# Tuning a nanobody against a Paenibacillaceae RNA polymerase

How do you grip a surface that is both charged and greasy? This mostly helical site, on a DNA-directed RNA polymerase from Paenibacillaceae (possibly just one domain of it), sets acidic side chains beside exposed hydrocarbon. A binder has to cover the nonpolar parts while leaving the polar ones with water or a hydrogen-bonding partner.

Target sequence: MRDVMELIQLAQKGDHEAEIELINRYEPLINKYARYNGIINEDCKQQMVLEFIMAIRRFDLSRYNYKKEEGFKKQPSID

Starting nanobody: QVQLQESGGGLVQPGGSLRLSCAASGTTSRPYLLGWYRQAPGKERELVASINSYGSTYYAESVEGRFTISRDNVKNTLYLQMNSLKPEDTAMYYCRDVILDSWGQGTQVTVSS

Backbone model:
């Protein structure tokens, strides 16, 4: 199972399979927010996936990439 | 509930071309991720090509350079242009809304001399 940050990095570079894997991993959360009165609303699910992908594309990887390039797992975040 | 209907299959000689279509109805939202899959007799269904709503595409290695996936978001229609067809491309071809895990009924493509 690949690390989520690695998948985000690949998806931002246009890796189609990484994008699909991220959608699959977060499907329970997507479904939770797409459910209305106990039933998944199909139009809402498509919108939730779009919002999820937009969030991935805007995710700031600069702190993660910096740590990975220097062999660290994490550095203190700013603010 | 989304409904998918494939068309455009048929019998074609090796080296020939076909264009498959898949009409989506029963929903007002634009599908985020659509794909073409195929299944030859006795084999598992496999992904052939997919396209997301940004136009990003994927192709199986066996079809890259020969097949082109596209979509018309106004008509809610998915296409697969298949060129340079080989006998190995013979299969039932299915359209899928990957997010909803919804499938069409399939259209047969047969490549034979």
């Amino acid at each position: 199972m690949r690390d989520v940050m690695e998948l985000i990095q690949l998806a931002q570079k246009g890796d189609h399979e990484a994008e699909i894997e991220l959608i699959n991993r977060y499907e329970p959360l997507i479904n939770k927010y797409a459910r209305y009165n106990g039933i998944i609303n199909e139009d809402c699910k498509q919108q939730m996936v779009l919002e999820f992908i937009m969030a991935i594309r805007r995710f700031d990887l600069s702190r993660y990439n910096y740590k990975k390039e220097e062999g660290f797992k994490k550095q203190p975040s700013i603010d | 509930q989304v409904q998918l209907q494939e068309s455009g299959g048929g019998l074609v000689q090796p080296g020939g071309s076909l264009r498959l279509s898949c009409a989506a109805s029963g929903t007002t939202s634009r599908p985020y991720l659509l794909g073409w899959y195929r299944q030859a007799p006795g084999k598992e269904r496999e992904l052939v090509a997919s396209i997301n709503s940004y136009g990003s595409t994927y192709y199986a290695e066996s079809v890259e350079g020969r097949f082109t996936i596209s979509r018309d978001n106004v008509k809610n229609t998915l296409y697969l242009q298949m060129n340079s067809l080989k006998p190995e491309d013979t299969a039932m071809y299915y359209c899928r809304d990957v997010i909803l895990d919804s499938w069409g009924q399939g259209t047969q493509v047969t490549v034979s001399s």

Every structure and effect here is computed, with each outcome drawn from comparing predictions rather than from measurement. Residues are numbered sequentially along each chain, not by an antibody scheme. Each round mutates the reference, the best nanobody so far.

1. Y32K/Y54D replaces two tyrosines. In CDR1, Y32 hydrogen-bonds to the target's E19 and Q46 and lies against I23, V49 and I53; in CDR2, Y54 rests on target L50 and R57. With both applied, predicted binding is greatly reduced, and the reference stays. No reliable bound arrangement emerges. Charges probably make poor substitutes for rings on this hydrophobic surface, though either mutation could be responsible.

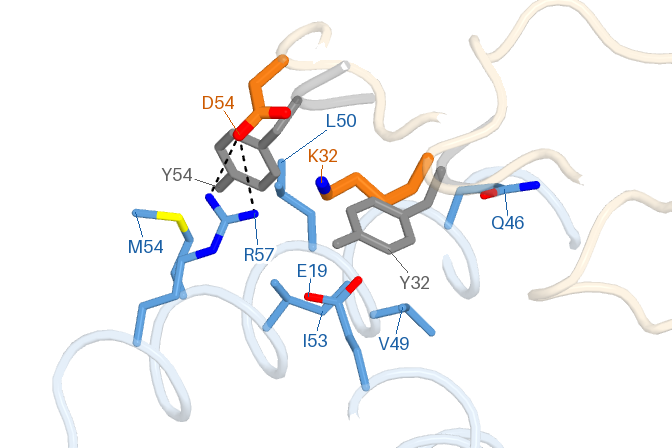
Y32K/Y54D near target E19, V49, L50, I53 and R57, with old side chains gray, new ones orange and target residues blue. These views use one predicted model apiece and draw its polar contacts as dashes; the description keeps to bonds found in a majority of the models.

2. S56G removes a CDR2 side chain that only grazes target G14 and H16. Set against the reference, the variant is predicted to be an equivalent binder and is not kept. Glycine still brushes H16, suggesting that the serine contributes little at this stage.

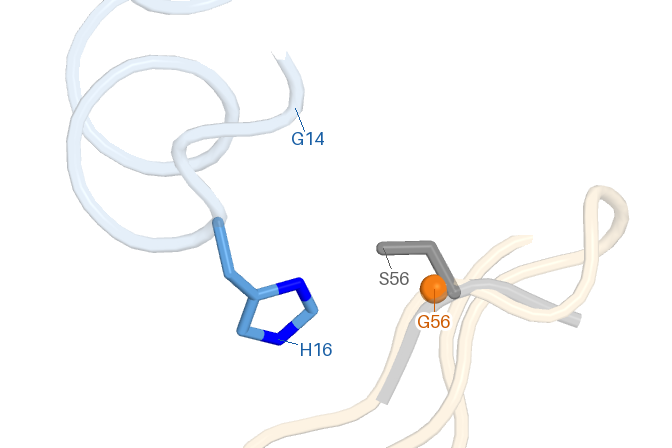
S56G beside target G14 and H16.

3. P31V/L100M changes a CDR1 proline that skims target Q46 and a CDR3 leucine lying against target E42 and K45. So here's the deal: the variant is predicted to bind far worse, and it is dropped. The model cannot place it with confidence. Losing proline's rigidity or leucine's branched shape might explain that, but the pair cannot be separated.

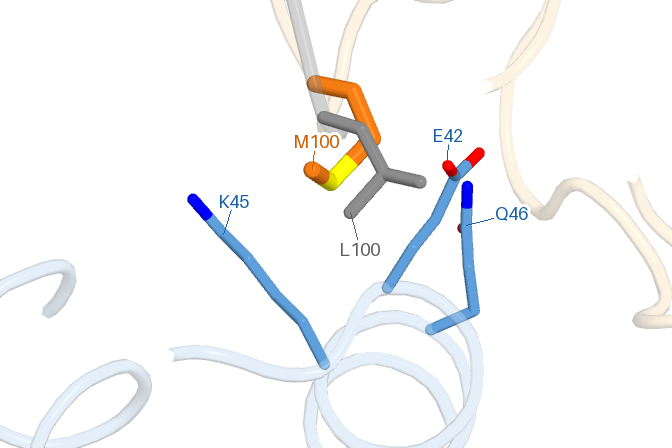
L100M with target E42, K45 and Q46.

4. T28H/R30I alters CDR1, where T28 hydrogen-bonds to target D43 through both backbone and side chain, and R30 hardly reaches target Q46. In this variant the modelled interaction is strengthened, making it the new reference. H28 keeps only the backbone bond and I30 remains peripheral, so the contacts do not explain the gain.

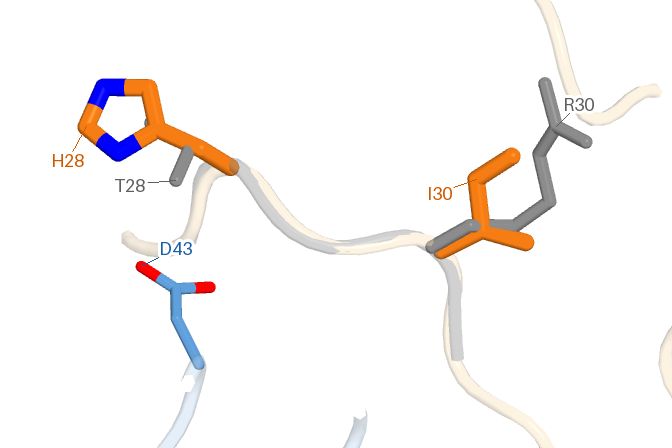
T28H/R30I near target D43.

5. S29Y/Y54F changes S29, which bonds to target D43 through backbone and hydroxyl and touches Q46, along with Y54, the ring against target L50 and R57. Once these are introduced, the predicted interaction weakens, so neither is kept. Y29 reaches target Q47 and F54 adds M54, but position 29 loses its side-chain bond to D43. That bond may be worth more than the extra surface covered.

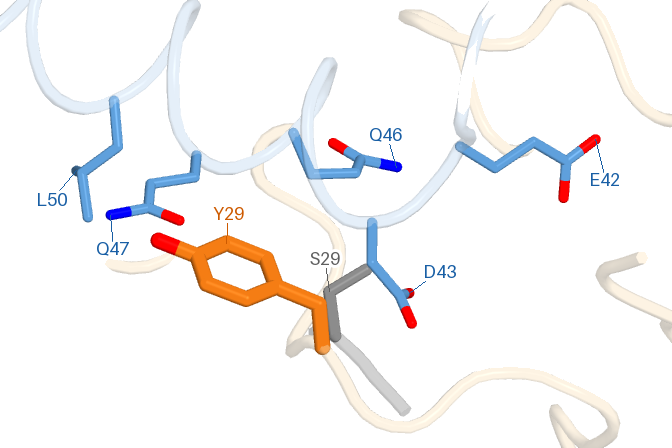
S29Y among target D43, Q46, Q47 and L50.

6. S53I replaces a CDR2 serine that has no consistent contact with the target. Taken on its own, it appears to favor binding in the prediction and joins the reference. The isoleucine only brushes target L50, but the binder's Y32 now meets that leucine while Y54 leaves it. The benefit may come from rearranged packing around this hydrophobic spot.

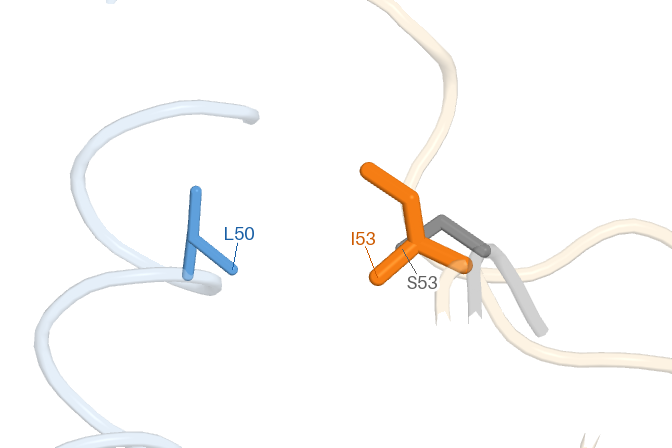
S53I next to target L50.

7. S50T/Y54V changes two CDR2 residues: S50, hydrogen-bonded to target H16, and Y54, now resting on target R57. With these applied, predicted binding is reduced, and the reference stands. T50 preserves the bond, whereas V54 makes no lasting contact. Valine is probably too short to replace a ring against arginine, though the threonine may also contribute.

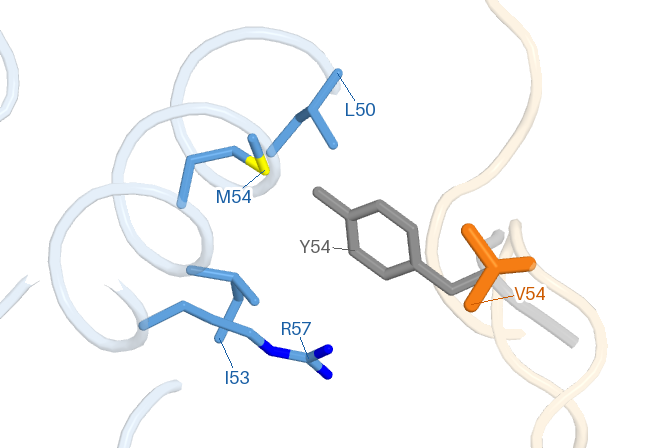
Y54V facing target L50, I53, M54 and R57.

8. Y32D swaps out the tyrosine that bonds to target E19 and Q46 and covers I23, V49, L50 and I53. Against the reference, this variant is a far weaker binder by prediction and is discarded. It yields no dependable pose. Aspartate would strip cover from the hydrophobic patch and put negative charge near E19, both plausible penalties.

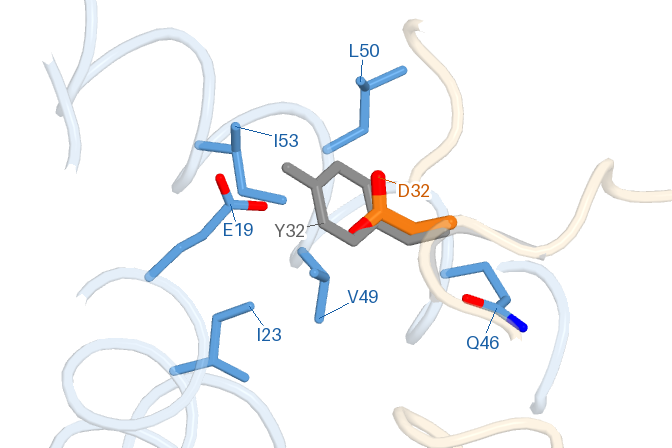
Y32D amid target E19, I23, Q46, V49, L50 and I53.

9. T27N/Y58N changes T27 in CDR1, in faint contact with target E42 and D43, and Y58 in CDR2, which lies against target H16 and E17. Here's the deal with this pair: it is predicted to bind better and becomes the reference. N27 hydrogen-bonds to E42, and N58 to the backbone of target G14 and H16. The binder's S56 also bonds to G14, while L33 meets H16 and V98 meets target I20. New polar anchors at both ends of the site seem to outweigh some lost contacts at the binder's I99 and L100.

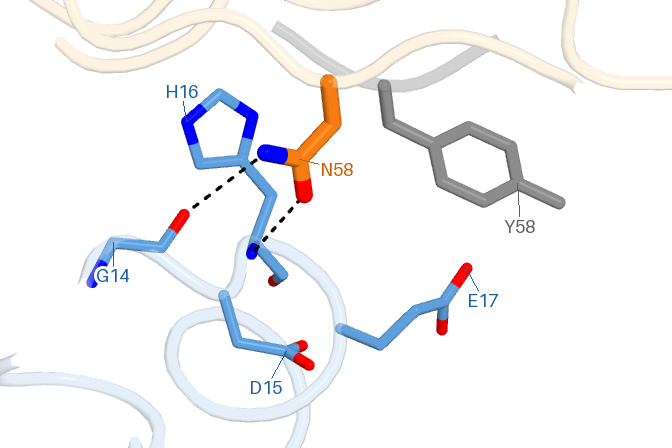
Y58N beside target G14, D15, H16 and E17.

10. Y32H/S50V replaces the tyrosine spanning target E19 and the hydrophobic patch, plus the serine bonded to target H16. In this variant the computed interaction is greatly weakened, and it is set aside. H32 keeps the E19 and Q46 bonds but loses L50. V50 touches H16 without bonding, and the binder's S56 and N58 let go of target G14. A smaller ring and a missing hydroxyl could both matter.

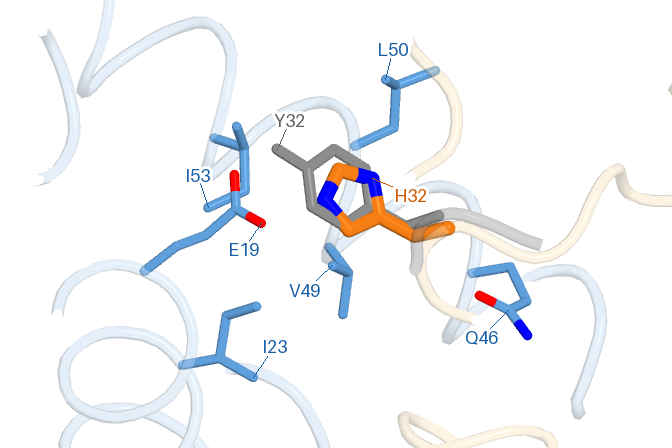
Y32H with target E19, Q46, V49, L50 and I53.

11. Y32N puts a small, neutral amide in place of the ring that links target E19 to V49, L50 and I53. Once it is introduced, the predicted interaction weakens, so tyrosine stays. N32 bonds more extensively to target Q46 and still touches the hydrophobic residues, but loses E19, and the binder's S56 loses bonds to target G14 and H16. Tyrosine's combination of reach and broad nonpolar surface is apparently hard to replace.

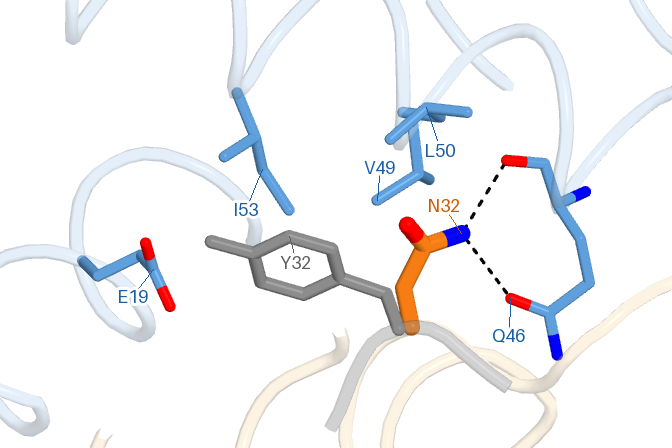
Y32N near target E19, Q46, V49, L50 and I53.

12. N27V/S50A replaces two polar side chains, N27 bonded to target E42 and S50 to target H16. Taken together, they appear to strongly disfavor binding in the model and are not kept. V27 only leans on target D43, A50 loses steady contact, and the binder's N52 and S56 lose bonds to target E19 and G14. Neither new side chain can hydrogen-bond, which probably loosens both ends of the interface.

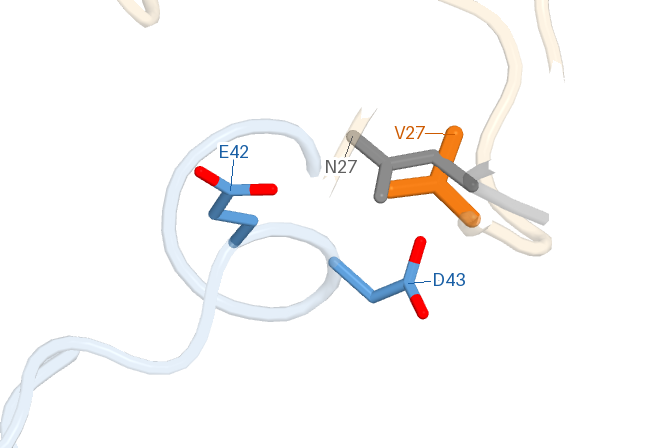
N27V beside target E42 and D43.

13. L100H changes the CDR3 leucine that sits against target E42. With it applied, predicted binding is sharply reduced, and leucine stays. Histidine touches E42 and Q46, but the binder's N27 and S29 lose contacts with target D43, including the S29 backbone bond. The ring may crowd this corner and displace CDR1.

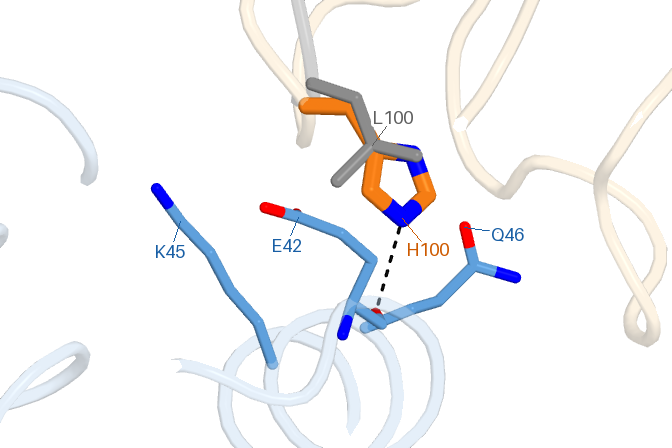
L100H with target E42, K45 and Q46.

14. S29L/I99V changes the serine bonded to target D43 and a CDR3 isoleucine nestled against target K45, Q46 and V49. Set against the reference, the variant is a weaker predicted binder and goes no further. V99 retains those neighbors, but L29 cannot make the side-chain bond, and the binder's N27 and N52 lose their bonds to target E42 and E19. As in round 5, the missing hydroxyl is a suspect, though it is not tested alone.

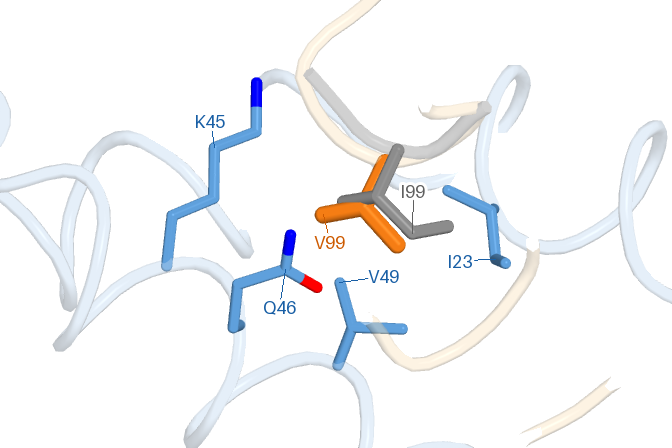
I99V among target I23, K45, Q46 and V49.

15. I51H/N52S alters CDR2, where I51 just skims target H16 and N52 hydrogen-bonds to target E19. The deal here: the variant is predicted to bind about the same, and the reference is unchanged. H51 stays marginal, while S52 gives up E19 and settles against H16. Small packing gains, including the binder's Y54 on target L50, may offset the lost bond.

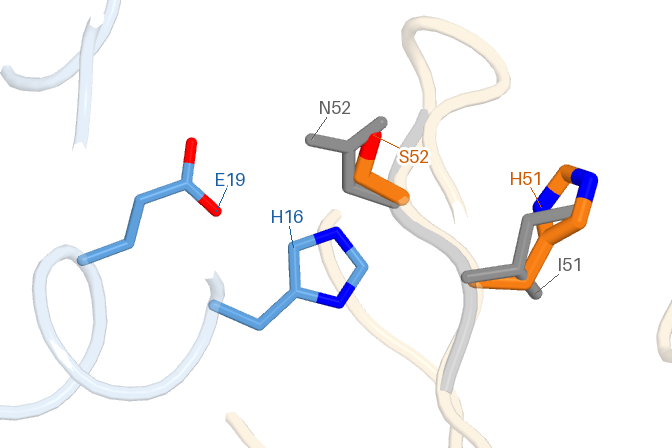
I51H/N52S near target H16 and E19.

16. I30D/P31L replaces two CDR1 residues that only graze target Q46. In this variant the modelled interaction is weakened, and it is dropped. L31 presses more closely on Q46, but the binder's N27 loses target E42 and D43. Removing proline may reshape the loop, or the new negative charge may be unwelcome near an acidic surface.

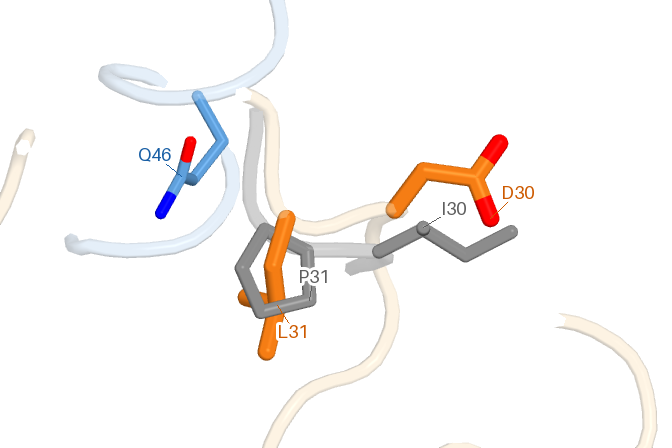
I30D/P31L beside target Q46.

17. S29T adds a methyl group to the serine that bonds to target D43 and touches Q46. Once it is introduced, the predicted interaction persists essentially unaltered, and the reference keeps serine. T29 loses the Q46 contact but holds the backbone and side-chain bonds to D43, consistent with a small hydroxyl-bearing residue being what suits this position.

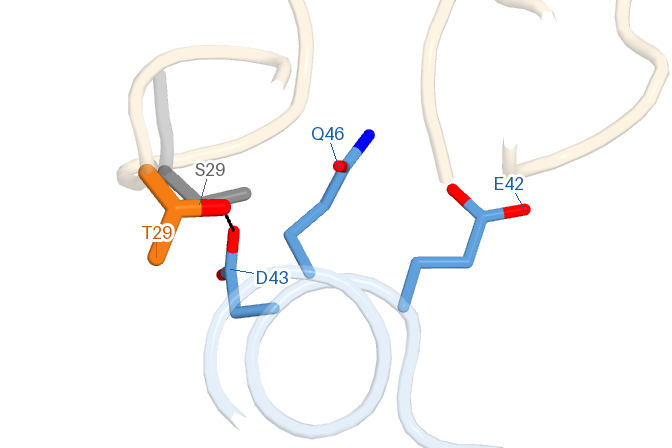
S29T with target E42, D43 and Q46.

The best design overall is the reference from round 9, carrying T27N/T28H/R30I/S53I/Y58N. It has a confidently modelled interface and is predicted to bind far better than the starting nanobody.

Final nanobody: QVQLQESGGGLVQPGGSLRLSCAASGNHSIPYLLGWYRQAPGKERELVASINIYGSTNYAESVEGRFTISRDNVKNTLYLQMNSLKPEDTAMYYCRDVILDSWGQGTQVTVSS

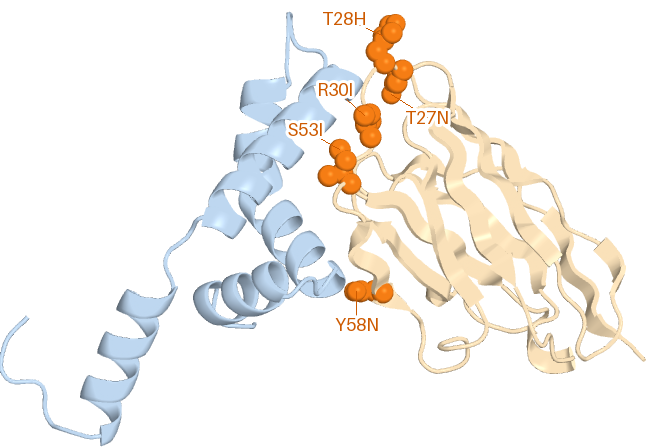
The whole final complex, with the target pale blue, the binder pale orange and side chains that differ from the start shown as orange spheres.

So what does this target want? The predictions favor a hydrophobic center held between polar anchors. In the middle, the binder's Y32 covers target V49, L50 and I53 while bonding to E19, and no replacement tried matches it. Isoleucine is favored nearby at 53. The binder's L33, V98 and I99 supply more nonpolar contact, D97 bonds to target Q46, and Y54 offers a ring to target R57.

At the acidic end, target E42 and D43 pair with the binder's N27, the CDR1 backbone and a serine or threonine at 29, with leucine alongside at 100. At the other end, the target's G14 backbone and H16 pair with small polar side chains at binder positions 50, 56 and 58. Several of these preferences rest on paired mutations, so individual credit is uncertain.

The predictions argue most clearly against aspartate or asparagine at 32 and histidine at 100. More tentatively, they discourage replacing P31, shrinking Y54, or trading the hydrogen-bonding side chains at 27, 29 and 50 for nonpolar or bulky ones.